Biochemist: The target is a 4-oxalocrotonate tautomerase-like domain-containing protein from Alphaproteobacteria.

Target sequence: MPYIEVLAPPVSPTGKAALAKSVTEGLISAFGVGPETITLFFLPVAPGDYAHAGEMGSAQTSQRILLKVHAYRRSEAQRRAAAVALTQGVCAAYGVPGADVAVYFLDREKDEVAHDSRLASDTKDA

Starting minibinder: DPFGKMSPEKKEFYMRYMKDLMRAMEQLMEAMSSGGGPDTRALIRALMRWIMFLMMRMMKLLFS

The two are predicted to dock like this:
């Protein structure tokens, strides 16, 4: 089920492929999910569409990157492991320090997720 | 002095990676001090890989 949105500057196709692999491997290890359940979307953010501390991205030397991780609730330790693994993946793919990477965990209930027009709460599979 | 020969830009990245490394070491020490378990073991493994990655990045800056 995990769906990940990557809000980051544009990166090469090679960088995207590397991050997709790192995120998938990181969530397998931290969340104990299968790779087939993990979906990643890249949402490119130009400097003109980014601001931090009240200043536009064109006036800054770096841009923060946000990963929004939609998943069923995990333990605090699992989230810590995921945060470390995903941060490393972003740093490797984008050449940024870990301080520029934010990971937000958005806990979903099974009645908040639907595939093929069916709520996850209406199926036996997770 | 490899550090002294780095450009200002490389020095900035090196210091930022050093801050990441110091924070990761603190997290590792805290995780190793807590009551163990499968989730804690996964966290420790992730932190060790992260520390290794940070050290490699810093080494690259020193010698490139």

Every structure and binding effect we discuss is computed rather than measured.

The first trial is D20E. In the binder's first helix, D20 rests against target G98 and hydrogen-bonds to its backbone. Is the variant predicted to be an improvement?

Structural biologist: No, it's a large step backward, with no reliable bound arrangement. Glutamate keeps the charge but adds a methylene, so I suspect it overshoots a backbone group that aspartate just reaches.

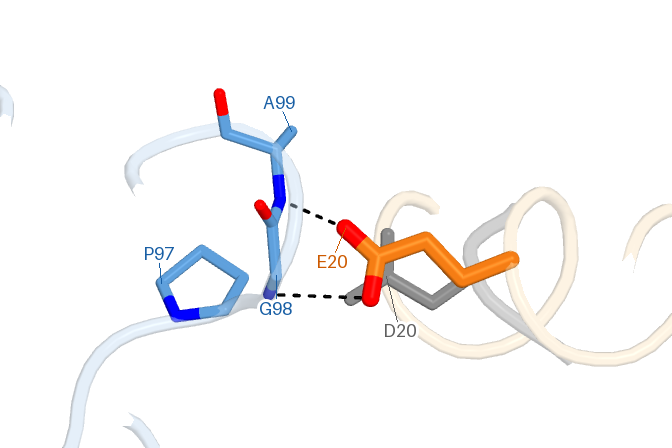
D20E beside target P97, G98 and A99, with the old side chain gray, the new one orange and target residues blue. Here and below, any dashes link polar atoms that lie close in one sampled model; the description keeps to bonds found in a majority of the models.

Biochemist: Next is F53T, in the second helix, where F53 lies against target Q88, C91 and A92. Does this variant bind more tightly in the prediction?

Structural biologist: Yes, more tightly, and F53T is carried forward. T53 still touches target C91 and A92 and hydrogen-bonds to Q88, so a small polar side chain seems to suit this spot. Elsewhere, binder Y17 gains a hydrogen bond to the target's G95 backbone, while binder D39 loses target S75 and Q78.

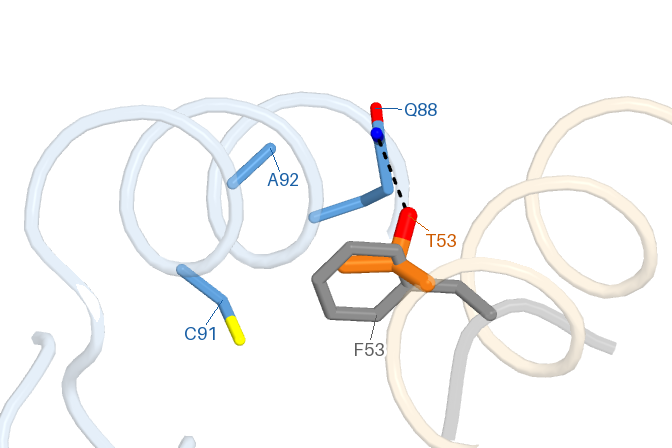
F53T with target Q88, C91 and A92.

Biochemist: Now R16W with L43I. R16 touches target P97 and forms a salt bridge with D100, while L43 sits against target R80 and A81. Would the pair hurt binding?

Structural biologist: Yes, it's predicted to hurt badly, and no convincing complex emerges. Tryptophan may be too bulky, or the beta-branched isoleucine may fit poorly, but I can't separate their effects.

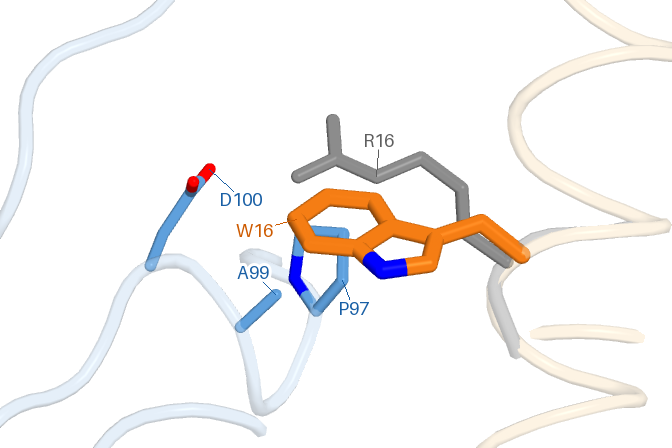
R16W, laid onto the earlier design's pose, near target P97, A99 and D100.

Biochemist: D1S changes the binder's first residue, in a loop with no lasting target contact. Is it a stronger binder?

Structural biologist: No, it's expected to bind about as well, so D1 stays. Serine doesn't engage the target either, which probably explains the indifference.

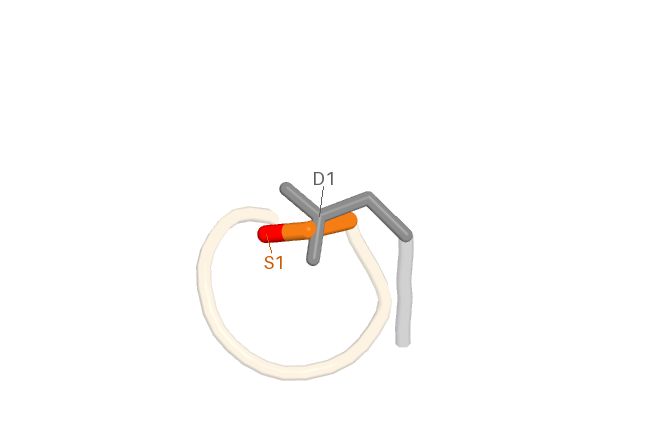
D1S, with no target residue close enough to be drawn.

Biochemist: T53G replaces the threonine that hydrogen-bonds to target Q88 and touches C91 and A92. Verdict?

Structural biologist: Strongly detrimental in the prediction, leaving the binder's placement uncertain. Glycine has no side chain to make those contacts and tends to loosen helices, and either could be responsible.

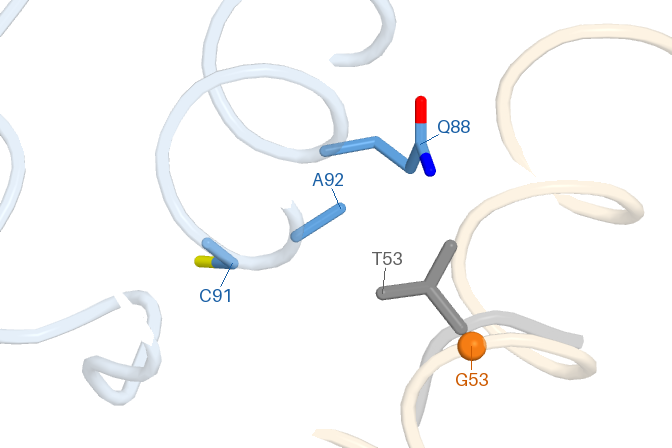
T53G with target Q88, C91 and A92.

Biochemist: D20N changes the aspartate bonded to the target's G98 backbone. Is it an improvement over the best design so far?

Structural biologist: No, it's predicted to be a major step backward, without a dependable docking position. Asparagine keeps the size but loses the charge, the reverse of glutamate. Together they suggest this position needs both short reach and a carboxylate.

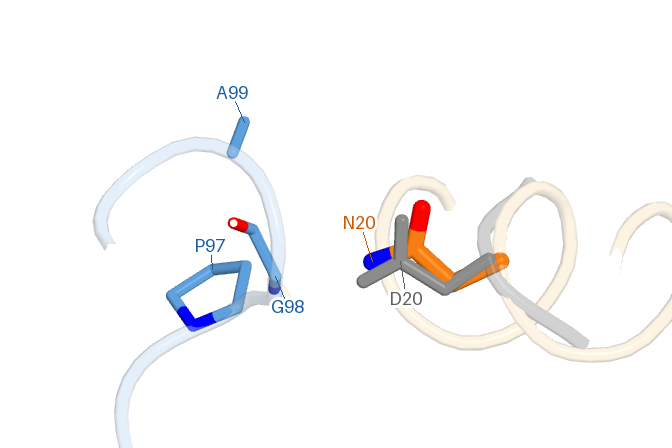
D20N, laid onto the earlier design's pose, beside target P97, G98 and A99.

Biochemist: R16A replaces the arginine that touches target P97 and pairs with D100. Does the variant bind more tightly?

Structural biologist: Yes, more tightly as modelled, so R16A joins F53T. A16 still touches target P97, and the salt bridge appears dispensable. Exposed ion pairs often contribute little, and alanine favors a helix without a long side chain to immobilize, which may explain the gain.

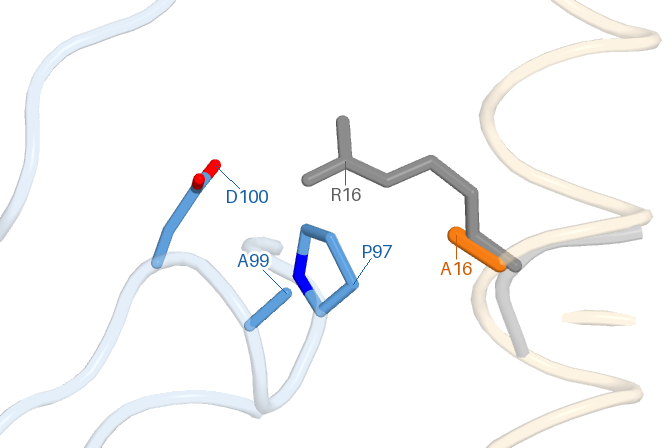
R16A near target P97, A99 and D100.

Biochemist: Next come E9A and R45K together. Binder E9 has no regular target contact, and R45 hydrogen-bonds to target S29. Would they hurt how the binder sticks?

Structural biologist: No, the prediction shows no real effect, and neither is kept. A9 stays unengaged, and K45 only grazes target S29, suggesting that hydrogen bond is worth little.

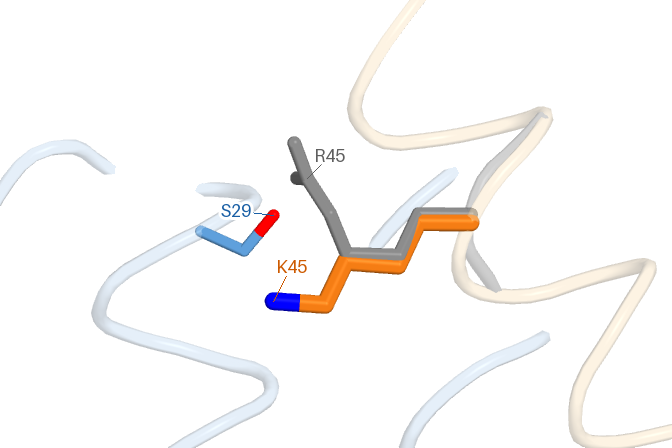
R45K beside target S29.

Biochemist: Y17D changes the tyrosine that lies on target P97 and hydrogen-bonds to the G95 backbone. Is this a stronger binder?

Structural biologist: No, it's predicted to be far weaker, with no trustworthy bound structure. The likely problem is trading a broad ring for a short, charged group beside a largely nonpolar loop.

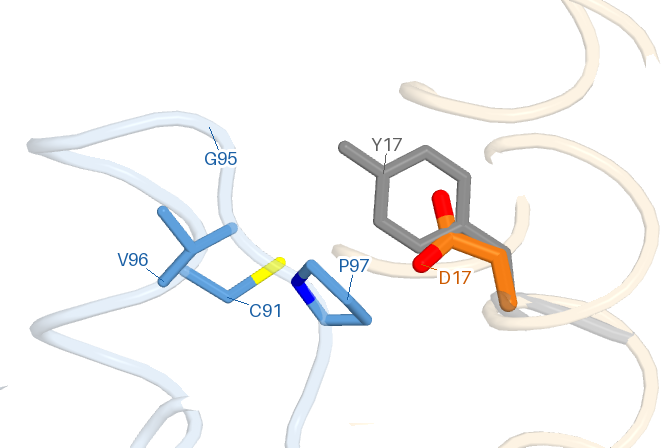
Y17D, laid onto the earlier design's pose, with target C91, G95, V96 and P97.

Biochemist: Binder F13 also leans on target P97. Verdict on F13L?

Structural biologist: Neutral, by the prediction, so F13 stays. Leucine touches the same proline, so that contact apparently doesn't require an aromatic ring.

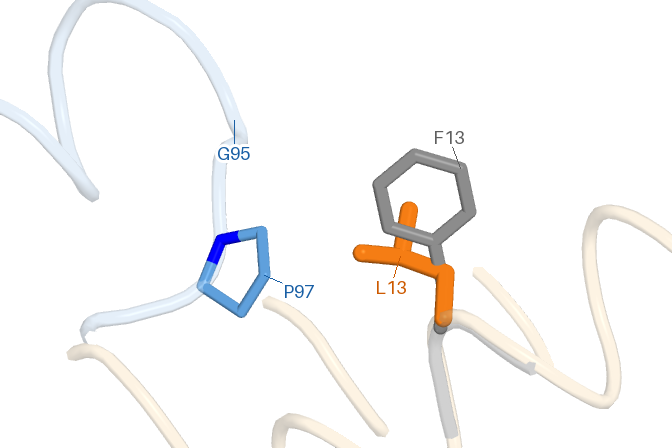
F13L near target G95 and P97.

Biochemist: A42Y is in the second helix, where the alanine just brushes target S29, A30 and A81. Is it an improvement?

Structural biologist: No, computed binding takes a big step backward. Y42 presses against target S29, the binder shifts, and its R45 loses the hydrogen bond to S29. Since that bond seemed expendable earlier, the likelier cause is a ring too large for the gap.

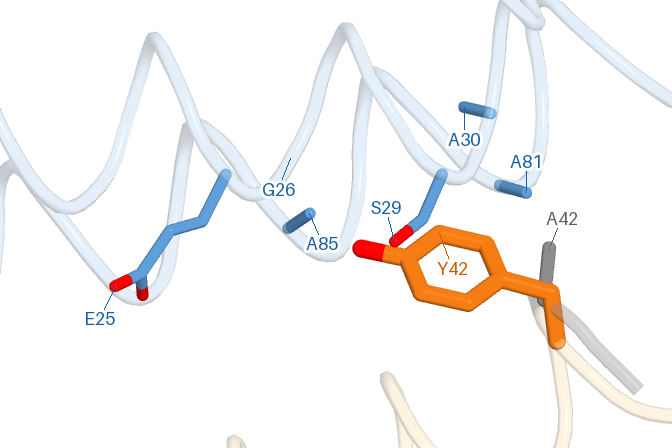
A42Y among target E25, G26, S29, A30, A81 and A85.

Biochemist: Now F13R with S33K, both in the first helix. F13 contacts target P97, while S33 has no consistent partner on the target. Does this variant bind more tightly?

Structural biologist: No, it's predicted to bind much less tightly, and it can't be placed with confidence. Both replacements add positive charge, but the contacts don't explain the loss or single out either one.

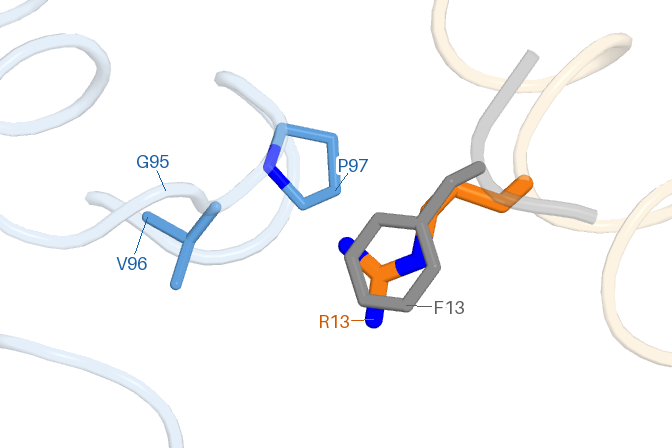
F13R near target G95, V96 and P97.

Biochemist: Binder W50 spreads across target V84, T87, Q88, C91 and G98. Would W50F hurt?

Structural biologist: No, it's expected to make little difference, and W50 stays. F50 keeps those contacts except G98, and binder Y17 picks up target V96. In this setting, the smaller ring seems to cover enough of the target's helix.

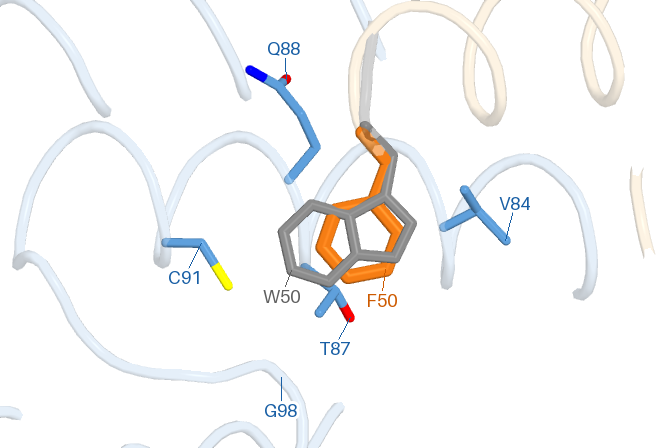
W50F with target V84, T87, Q88, C91 and G98.

Biochemist: Next is Y17F with Q27M. Y17 touches target P97 and hydrogen-bonds to the G95 backbone, while binder Q27 makes no persistent target contact. Is the variant a stronger binder?

Structural biologist: Yes, stronger in the prediction, and both are carried forward. F17 gives up the hydrogen bond but nestles against target C91, G95, V96 and P97. Binder M27 skims target V84, and binder F13 eases off P97. Losing the hydroxyl may let the ring settle more fully against the loop, though neither replacement can take sole credit.

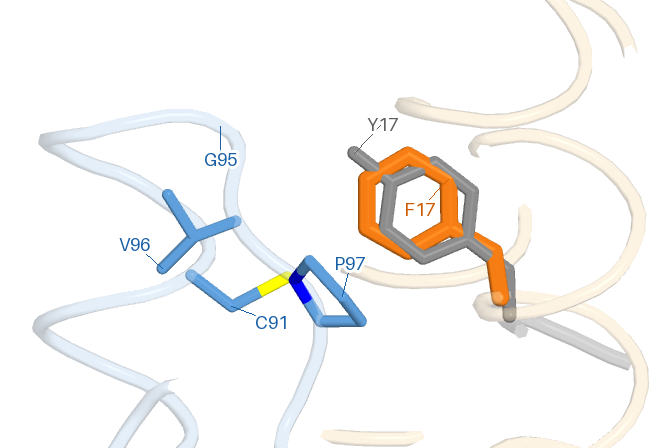
Y17F with target C91, G95, V96 and P97.

Biochemist: Then F17I with R49K. F17 has those contacts, and binder R49 forms a salt bridge with target E25 and lies along Q88. Verdict?

Structural biologist: Heavily detrimental to predicted binding. K49 preserves the arginine's contacts, but I17 reaches only target P97. Binder F13 now meets target G95, V96 and P97, while binder T53 and R57 lose their packing against target C91 and G95, respectively. I suspect the missing ring at position 17, although this trial doesn't isolate it.

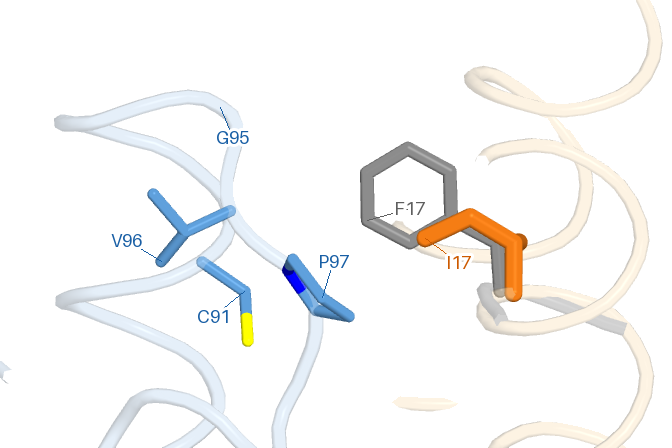
F17I with target C91, G95, V96 and P97.

Biochemist: W50F now goes into the design carrying F17 and M27, where W50 touches target V84, T87 and Q88. Is it an improvement over the best design so far?

Structural biologist: No, here it's a predicted step backward. F50 keeps those contacts and adds target C91, but binder F17 loses target G95. This replacement was neutral before, so the rings at binder positions 17 and 50 may influence each other's fit.

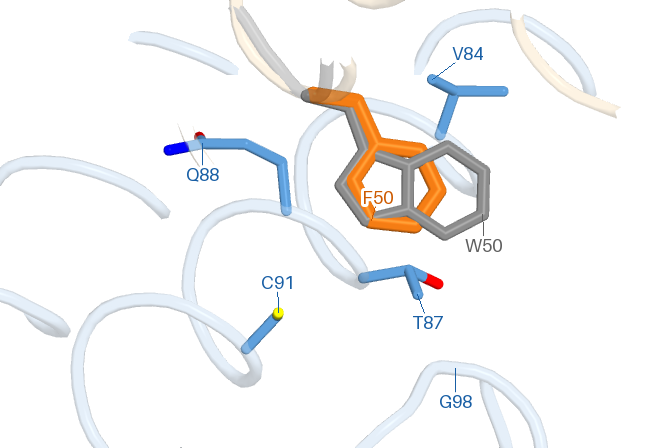
W50F beside target V84, T87, Q88, C91 and G98.

Biochemist: What about F13R together with W50F? F13 now only grazes target G95 and P97, and W50 lies on target V84, T87 and Q88. Does this variant bind more tightly?

Structural biologist: No, about as tightly in the prediction, so neither is kept. R13 hydrogen-bonds to the target's G95 backbone, and F50 again adds target C91. The new bond may offset the cost of W50F. Arginine at position 13 thus looks tolerable here, despite the earlier result alongside S33K.

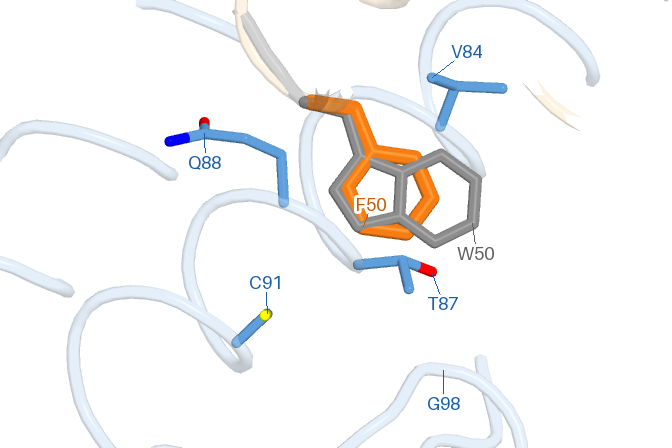
W50F near target V84, T87, Q88, C91 and G98.

Biochemist: Which design comes out best overall?

Structural biologist: The one carrying R16A, Y17F, Q27M and F53T. It's predicted to bind far better than the starting design, with a confidently modelled interface.

Its sequence is: DPFGKMSPEKKEFYMAFMKDLMRAMEMLMEAMSSGGGPDTRALIRALMRWIMTLMMRMMKLLFS

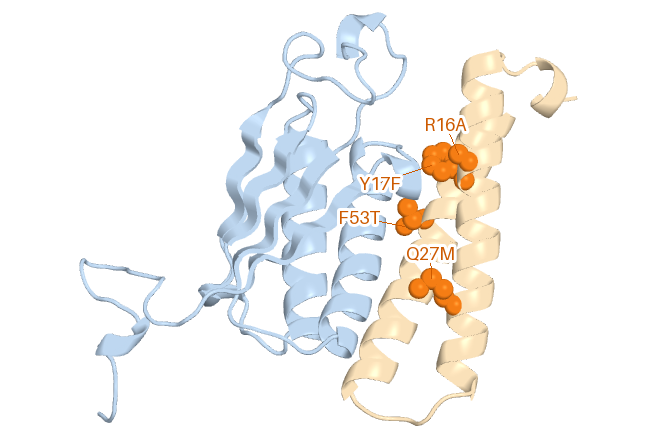
The whole final complex, with the target pale blue, the binder pale orange and side chains that differ from the start as orange spheres.

Biochemist: So what does this target want from a binder?

Structural biologist: The predictions favor a close fit between the binder's first helix and the target's G95 to G98 stretch. That means a small alanine at binder position 16, an aromatic ring at 17, and aspartate at 20 to hydrogen-bond to the G98 backbone.

On the binder's second helix, L43, A46, L47 and W50 form a nonpolar face around target V84, though only W50 is varied alone. Tryptophan is the safer ring there. Position 53 favors threonine, which combines packing with a hydrogen bond to target Q88. Binder R49 pairs with target E25, and binder R57 bonds to the backbone of target C91 and A92, but their individual worth is untested. Binder positions 1, 9 and 45 tolerate the replacements tried, and 13 accepts leucine.

The predictions argue against lengthening or neutralizing the binder's D20, giving up the ring at 17, putting glycine at 53, or crowding position 42 with a large side chain.